# Mutations in a nanobody modelled against 6-carboxy-5,6,7,8-tetrahydropterin synthase

Target, 6-carboxy-5,6,7,8-tetrahydropterin synthase: MYEVRVEADFVAAHFLTDYHGKCERLHGHNYRVLAHAQGTELDEGGMLFDFGILKKALREVCAQLDHRNLNDFSFFNGNPSAERIAEFIFTEIKKLSPDCPLVAVDVYETPTSRARFYQENRLVLKS

Starting nanobody, numbered sequentially along the chain: QVQLQESGGGLVQAGGSLRLSCAASGNVEFIYRLGWYRQAPGKEREFVAAITRYGSTKYADSVKGRFTISRDNAKNTVYLQMNSLKPEDTAVYYCASSSLYYWGQGTQVTVSS

The predicted pose of the binder on its target:
């Protein structure tokens, strides 16, 4: 089993709405983001996947969010939690690079608080 | 999104040559590896050849020494030079990305005996 990982960050603001309809105050975070790809096979050049392509995809998606109010993004449906941010980033990377064997995205909302969006094992699947 | 368009197929006599092209358009900067697959009537699709954007290549055993894959990164185009063609090479040839997520429409290659 091989894994490659790339990292990026962005700064953004958000607020969450409680179930009574009240919004919490707007606040900002320095988000740290990790993208993980996995597989059992290396290509003819000895690589699982290109670090440059995966990093470029991660950085482009993070740039969409950087210096923004995340409540402005319709994907989050008014609740831009770290969990939903991780899902968004995963989804957007796959749109940019569907060939990437991406398995997980981690979003650190603080240095000690991480949310992860991931897919179950995709290895050894044949069409 | 990426579109792949094959061209260069046709009818050729056994022993002849053809050159296939696969032009990629759209978000091509995120394509690491492109390859050729083929499907003859009544058979499963099979791998033919692949090339990474850094020039590393892989070939199916059945085509080694006869087919050459190459790419022009400036044109975002991959080529398959097919020499010493055999009737068994008759198939629809498809260009595809490494995960097989993107496919072209295919180009027919027919090798007459």
């Amino acid at each position: 089993m091989y894994e490659v990982r790339v990292e990026a960050d962005f700064v953004a603001a958000h607020f969450l709405t409680d179930y009574h309809g009240k919004c919490e105050r707007l606040h900002g975070h320095n988000y740290r983001v990790l993208a993980h790809a996995q597989g059992t096979e290396l290509d003819e050049g000895g690589m699982l996947f290109d670090f440059g392509i995966l990093k470029k995809a991660l950085r482009e998606v993070c740039a969409q969010l950087d210096h923004r109010n995340l409540n402005d993004f319709s994907f989050f449906n008014g609740n831009p939690s770290a969990e939903r941010i991780a899902e968004f980033i995963f989804t957007e990377i796959k749109k940019l690079s569907p060939d990437c064997p991406l398995v997980a995205v981690d979003v650190y909302e603080t240095p000690t608080s991480r949310a992860r969006f991931y897919q179950e094992n995709r290895l050894v699947l044949k069409s | 999104q990426v579109q792949l368009q094959e061209s260069g197929g046709g009818l050729v006599q056994a022993g002849g040559s053809l050159r296939l092209s696969c032009a990629a358009s759209g978000n091509v900067e995120f394509i690491y590896r492109l390859g050729w697959y083929r499907q003859a009537p009544g058979k499963e699709r099979e791998f033919v050849a692949a090339i990474t954007r850094y020039g590393s290549t892989k070939y199916a055993d059945s085509v080694k020494g006869r087919f050459t894959i190459s790419r022009d990164n400036a044109k975002n185009t991959v080529y398959l030079q097919m020499n010493s063609l055999k009737p068994e090479d008759t198939a629809v040839y498809y260009c595809a990305s490494s995960s097989l997520y993107y496919w072209g429409q295919g180009t027919q290659v027919t090798v007459s005996s």

All structures and effects on binding are computed, and none is measured.

## CDR2 and CDR3 contacts

The first mutant combines T57->R in the binder's CDR2 with S97->N in CDR3, and is a poorer predicted binder than the starting design. Binder R57 and S56 gain hydrogen bonds to target E44, each involving backbone atoms. N97 keeps the serine's hydrogen bond to target D99 and adds packing against it. These gains do not explain the result, and the starting design remains the current lead.

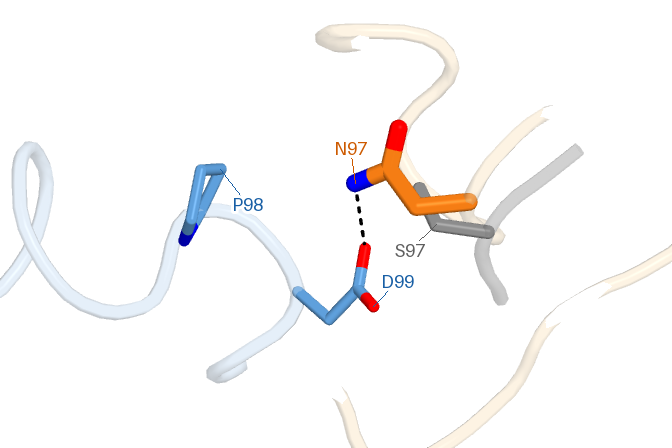
S97->N near target P98 and D99, with the old side chain in gray, the new one in orange and target residues in blue. Here and below, any dashes link polar atoms that lie close in one sampled model; some don't hold up in repeat predictions, and the text doesn't count them.

Y54->F in CDR2 with L100->R in CDR3 is disfavored by the calculation. F54 still lies against target M47 and D50, but without a hydroxyl it cannot hydrogen-bond to D50. Position 100 only grazes target D99 as either leucine or arginine. The missing polar contact is a plausible cause.

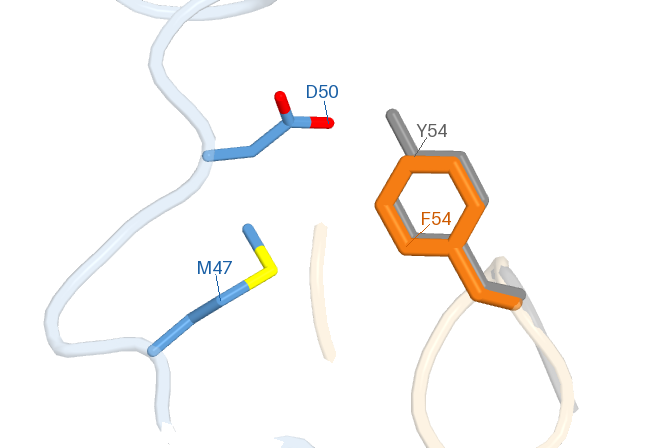
Y54->F beside target M47 and D50.

## CDR1 and CDR2 against the target's loops and helix

Pairing I31->G in CDR1 with S98->L in CDR3 gives a far poorer predicted binder, which the model cannot place reliably. Both original residues are marginal to the interface, with I31 near target I53 and D99, and S98 near target D99. Their role may instead be to support the binder's loops, which a flexible glycine or a bulkier leucine could disturb.

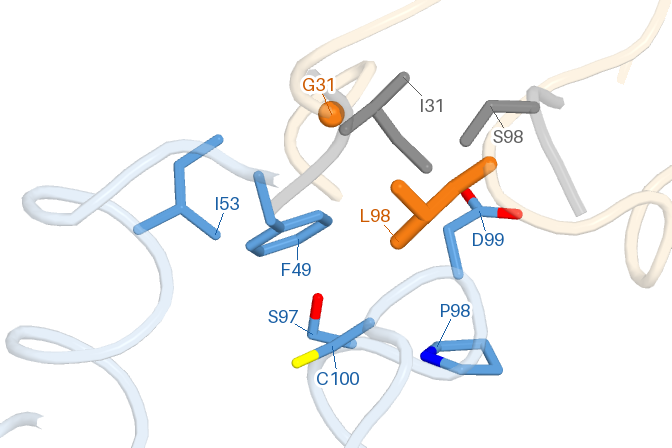
S98->L and I31->G laid onto the earlier design's pose, near target F49, I53, P98 and D99.

Y32->H in CDR1 with S56->A in CDR2 is favored by the calculation and becomes the current lead. Y32 hydrogen-bonds to target D43 and packs against target D43, M47, D50 and I53. The smaller H32 keeps that bond, rests on target F49 and D50, and adds a bond to the D50 backbone. A56 touches target E44 as serine did, while binder Y54 moves its hydrogen bond from target D50 to D43. Histidine may fit this polar site more closely, though the two mutations are not tested apart.

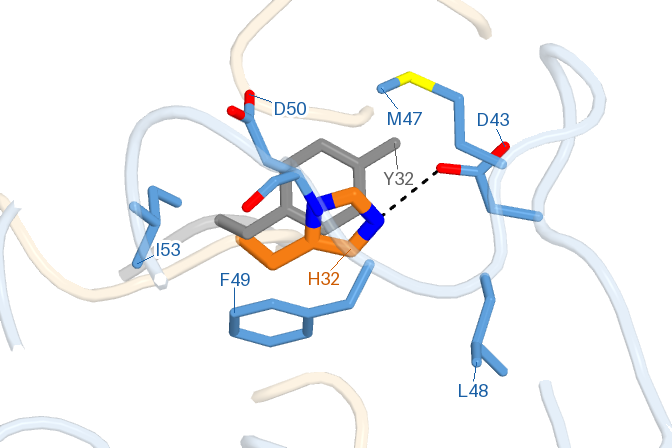
Y32->H among target D43, M47, F49, D50 and I53.

The calculation disfavors Y54->F with A56->G, both in CDR2. In the current lead, Y54 hydrogen-bonds to target D43 and the G45 backbone, whereas F54 only packs on target M47 and D50. G56 has no methyl group to offer target E44, and binder R33 also loses packing there. Both mutations thin the contact with this acidic loop, so either may be responsible.

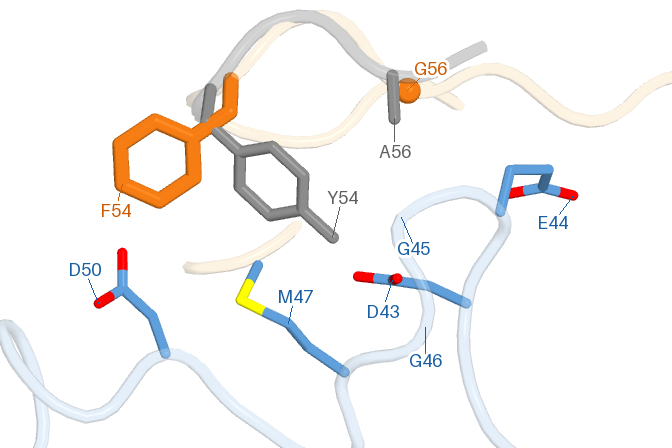
Y54->F and A56->G beside target D43, E44, G45, M47 and D50.

I31->F in CDR1 with Y54->Q in CDR2 is strongly disfavored by the calculation, and no dependable pose emerges. Glutamine can form hydrogen bonds but lacks the ring that Y54 lays against target D43, G45 and M47. Phenylalanine adds bulk where I31 only brushes target I53, and may crowd CDR1.

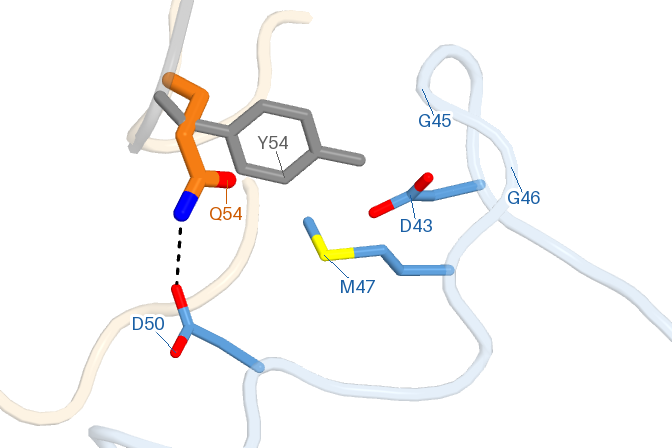
Y54->Q near target D43, G45, M47 and D50.

The mutant carrying F30->I in CDR1 and S98->K in CDR3 is a much poorer predicted binder, with no well-defined placement. F30 covers a largely nonpolar patch formed by target I53, K56, A57, L96 and S97, which a shorter, branched isoleucine may fill poorly. Lysine at position 98, which has little target contact, could also disturb CDR3.

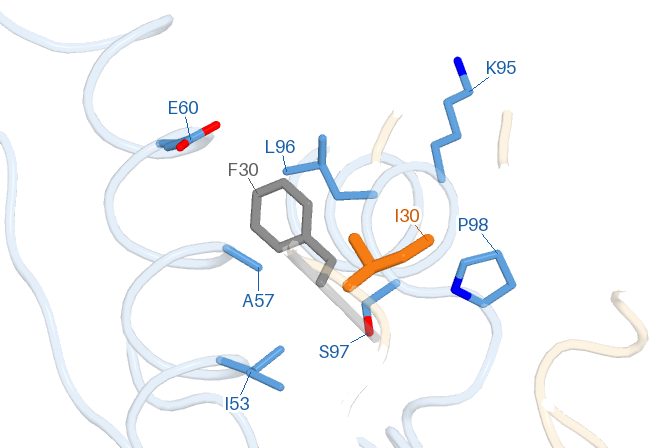
F30->I laid onto the earlier design's pose, near target I53, A57, E60, L96 and S97.

Y54->R in CDR2 with S99->T in CDR3 yields a better predicted binder, and both mutations enter the current lead. R54 gives up the tyrosine's hydrogen bonds to target D43 and G45, keeps contact with target M47 and forms a salt bridge with target D50. T99 preserves the serine's packing and hydrogen bonds with target D99, and binder F30 now reaches target E60. A positive charge on this acidic surface is the most evident explanation, although threonine may contribute.

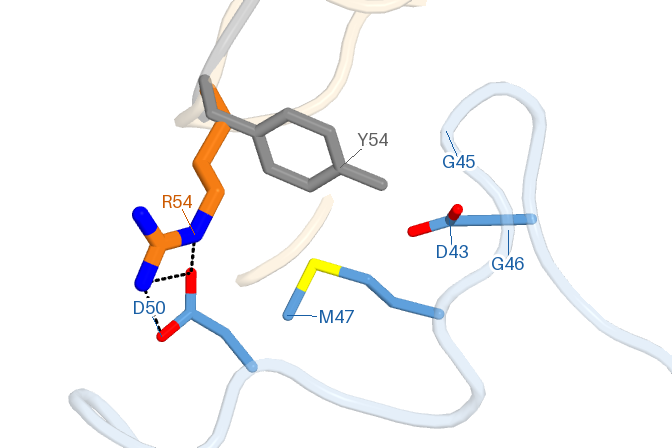
Y54->R near target D43, G45, M47 and D50.

Two CDR2 mutations, R53->P and A56->V, are together disfavored by the calculation. P53 loses most of the arginine's contact with target I53, while V56 extends from target E44 to G45. Binder R33 loses its salt bridge with target E44, and binder T52 its packing on target D43. A rigid proline or a wider valine may shift the loop enough to break these neighboring contacts.

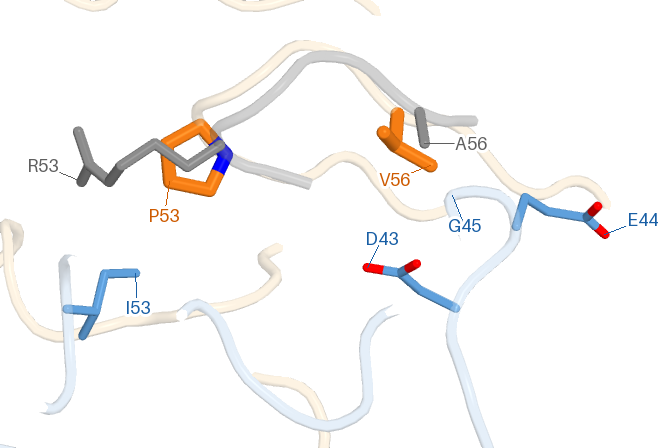
A56->V and R53->P near target D43, E44, G45 and I53.

Combining F30->Y with the reversion R54->Y produces a poorer predicted binder. Y30 retains most of the phenylalanine's contacts but loses target E60, and its hydroxyl finds no partner. Y54 returns to target D43 and G45 at the expense of the salt bridge with target D50. Binder E29 is no longer close to the like charge of target E60, but that relief appears insufficient.

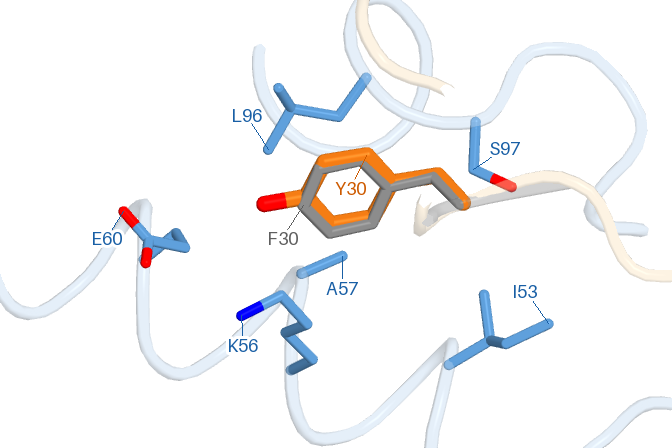
F30->Y against target I53, K56, A57, E60, L96 and S97.

## Aromatic and charged contacts of the three loops

R54->Y with Y101->L in CDR3 is heavily disfavored by the calculation. Position 54 again trades its salt bridge for hydrogen bonds to target D43 and G45, and L101 still touches target P98. The preceding mutant shares the reversion and suffers less, which suggests an added cost from leucine. Aromatic rings often stack well on proline, but the contacts alone do not show this difference.

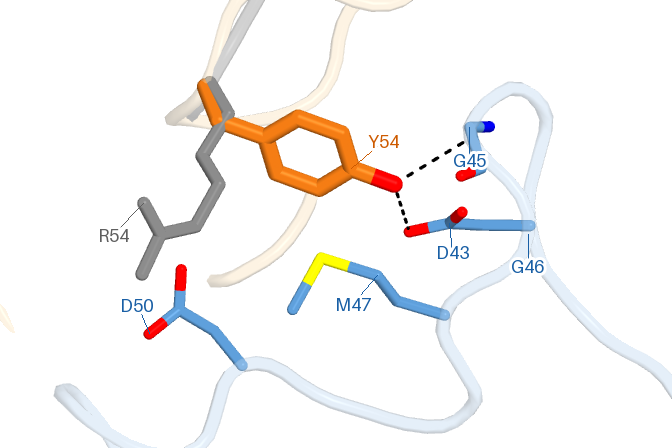
R54->Y near target D43, G45, M47 and D50.

With E29->D in CDR1 and S97->E in CDR3, the mutant is a far poorer predicted binder and its pose is unresolved. E29 lies against target K56, which the shorter aspartate may not reach. Binder S97 hydrogen-bonds to target D99, so glutamate would put a negative charge beside another, a likely source of repulsion.

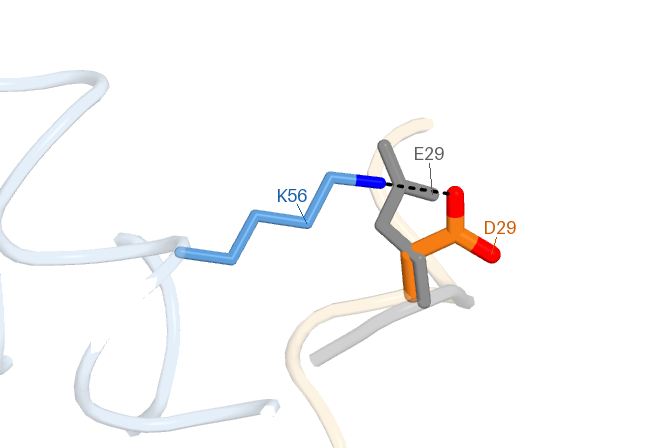
E29->D beside target K56.

The calculation strongly disfavors R33->Y in CDR1 with Y102->Q in CDR3. Y33 loses the salt bridge with target E44 and instead contacts target D43 and D99, while Q102 leaves target P98. The interface rearranges: binder E29 pairs with target K56, but binder F30, K58 and S97 lose contacts with target I53, E44 and D99, respectively. The new contacts apparently cannot replace the original charge pair and ring packing.

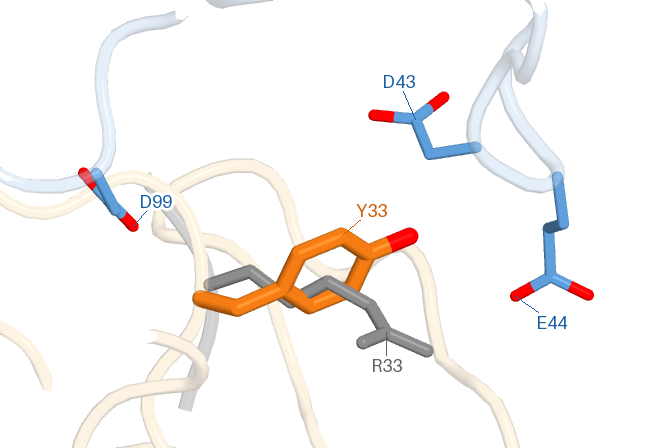
R33->Y near target D43, E44 and D99.

R53->S in CDR2 with L100->F in CDR3 is a better predicted binder and takes over as the current lead. R53 packs on target I53, whereas the small S53 hydrogen-bonds to target D50, already the partner of binder H32 and R54. F100 remains as peripheral to target D99 as leucine was. The new bond may account for the gain, although phenylalanine could act within the binder.

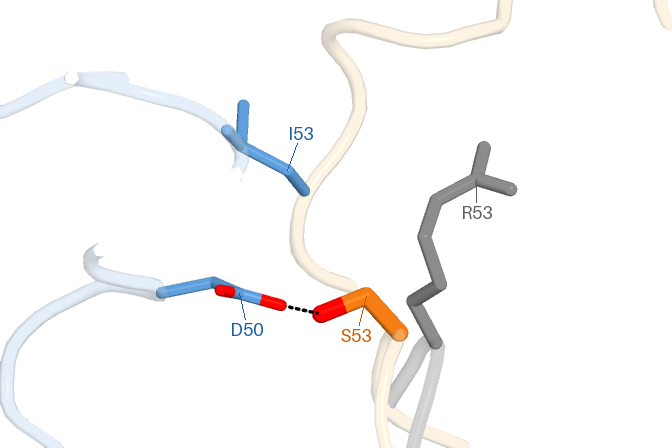
R53->S beside target D50 and I53.

A50->N in CDR2 with T99->R in CDR3 makes a much poorer predicted binder. Position 50 stays at the margin of target E44. Despite its complementary charge, R99 scarcely contacts target D99 and loses the threonine's hydrogen bonds. Binder S97 also loses its bond to target D99, and binder H32 its bond to the target D50 backbone. Arginine is probably too long for this close contact.

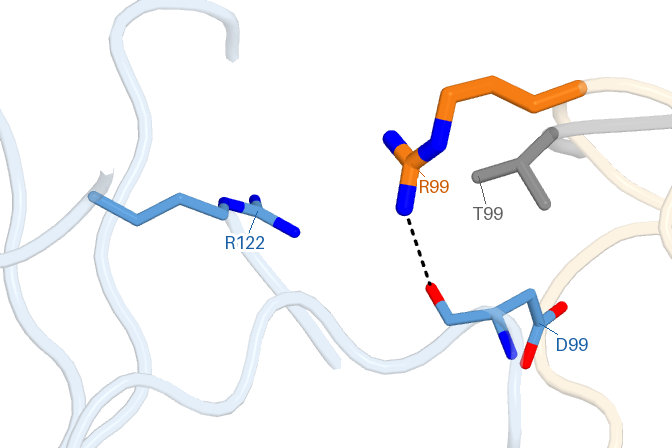
T99->R near target D99 and R122.

## CDR1 side chains and their neighbors

The reversion H32->Y with S98->L is disfavored by the calculation. Y32 keeps the hydrogen bond to target D43 and packs more widely, including on target M47 and I53, but loses the bond to the target D50 backbone. L98 gains packing on target D99. The result fits a preference for histidine's polar contact over extra surface, though leucine may share the cost. Because this mutant retains a pose, I31->G becomes the likelier cause of the earlier lost pose with S98->L, albeit in a different background.

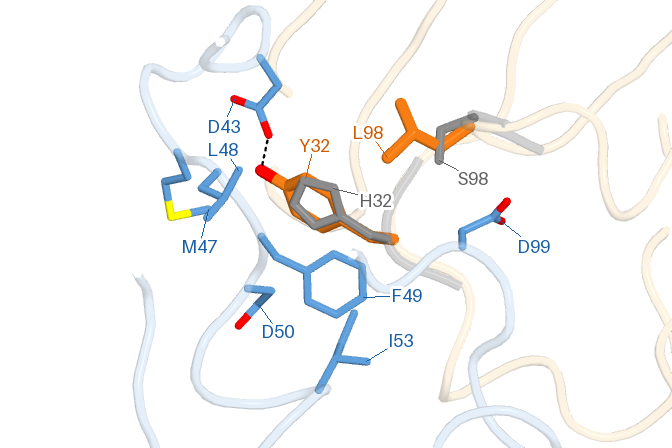
H32->Y and S98->L near target D43, M47, D50, I53 and D99.

F30->T with R54->N is a far poorer predicted binder, for which the model finds no reliable arrangement. Threonine is too small to cover the patch that F30 occupies between target I53 and L96. Neutral asparagine cannot form the salt bridge with target D50. Either loss could explain the outcome.

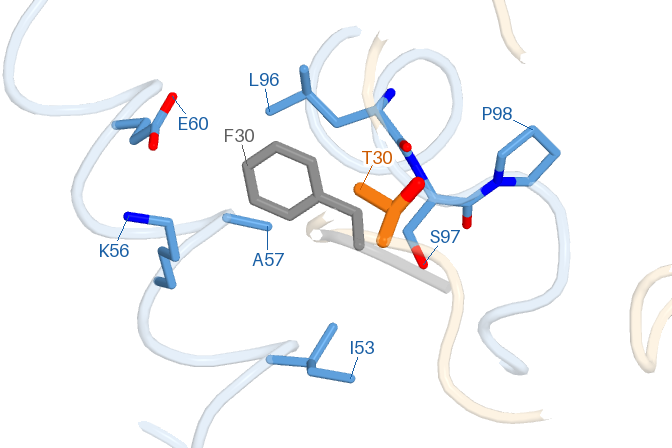
F30->T laid onto the earlier design's pose, near target I53, K56, A57, E60 and L96.

## The resulting interface

The best design carries Y32->H, R53->S, Y54->R, S56->A, S99->T and L100->F. It is a far better predicted binder than the starting nanobody, and its modelled interface is moderately confident.

Final sequence: QVQLQESGGGLVQAGGSLRLSCAASGNVEFIHRLGWYRQAPGKEREFVAAITSRGATKYADSVKGRFTISRDNAKNTVYLQMNSLKPEDTAVYYCASSTFYYWGQGTQVTVSS

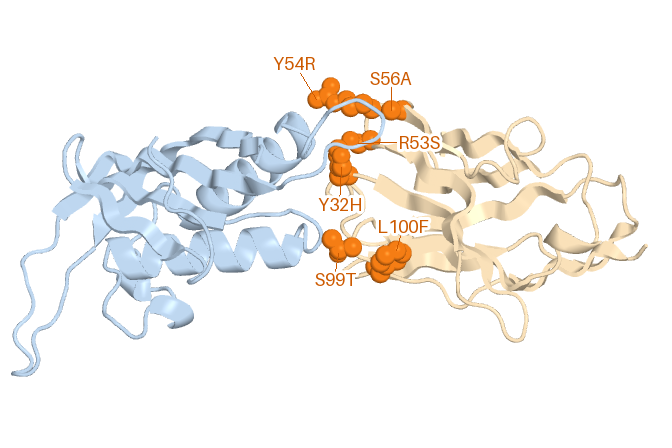
The whole final complex, with the target in pale blue, the binder in pale orange and side chains that differ from the start as orange spheres.

Since all mutations come in pairs, preferences at single positions are inferences. The predictions favor phenylalanine at binder position 30, covering the helical patch around target I53, A57 and L96. Against the acidic loop from target D43 to D50, they favor polar groups of suitable reach: binder H32 bonding to D43 and the D50 backbone, R33 pairing with E44, and S53 and R54 engaging D50. A small alanine at binder position 56 sits well against target E44.

At the other target loop, the predictions favor short hydroxyl side chains at binder positions 97 and 99 to bond with target D99, and tyrosines at 101 and 102 against target P98. They argue against shrinking binder F30, removing the charge of R33 or R54, or placing an acid at 97 or a long side chain at 99. Mutants that alter binder I31 or S98 are also disfavored despite the slight contact these residues make, and added packing alone does not ensure a better predicted binder.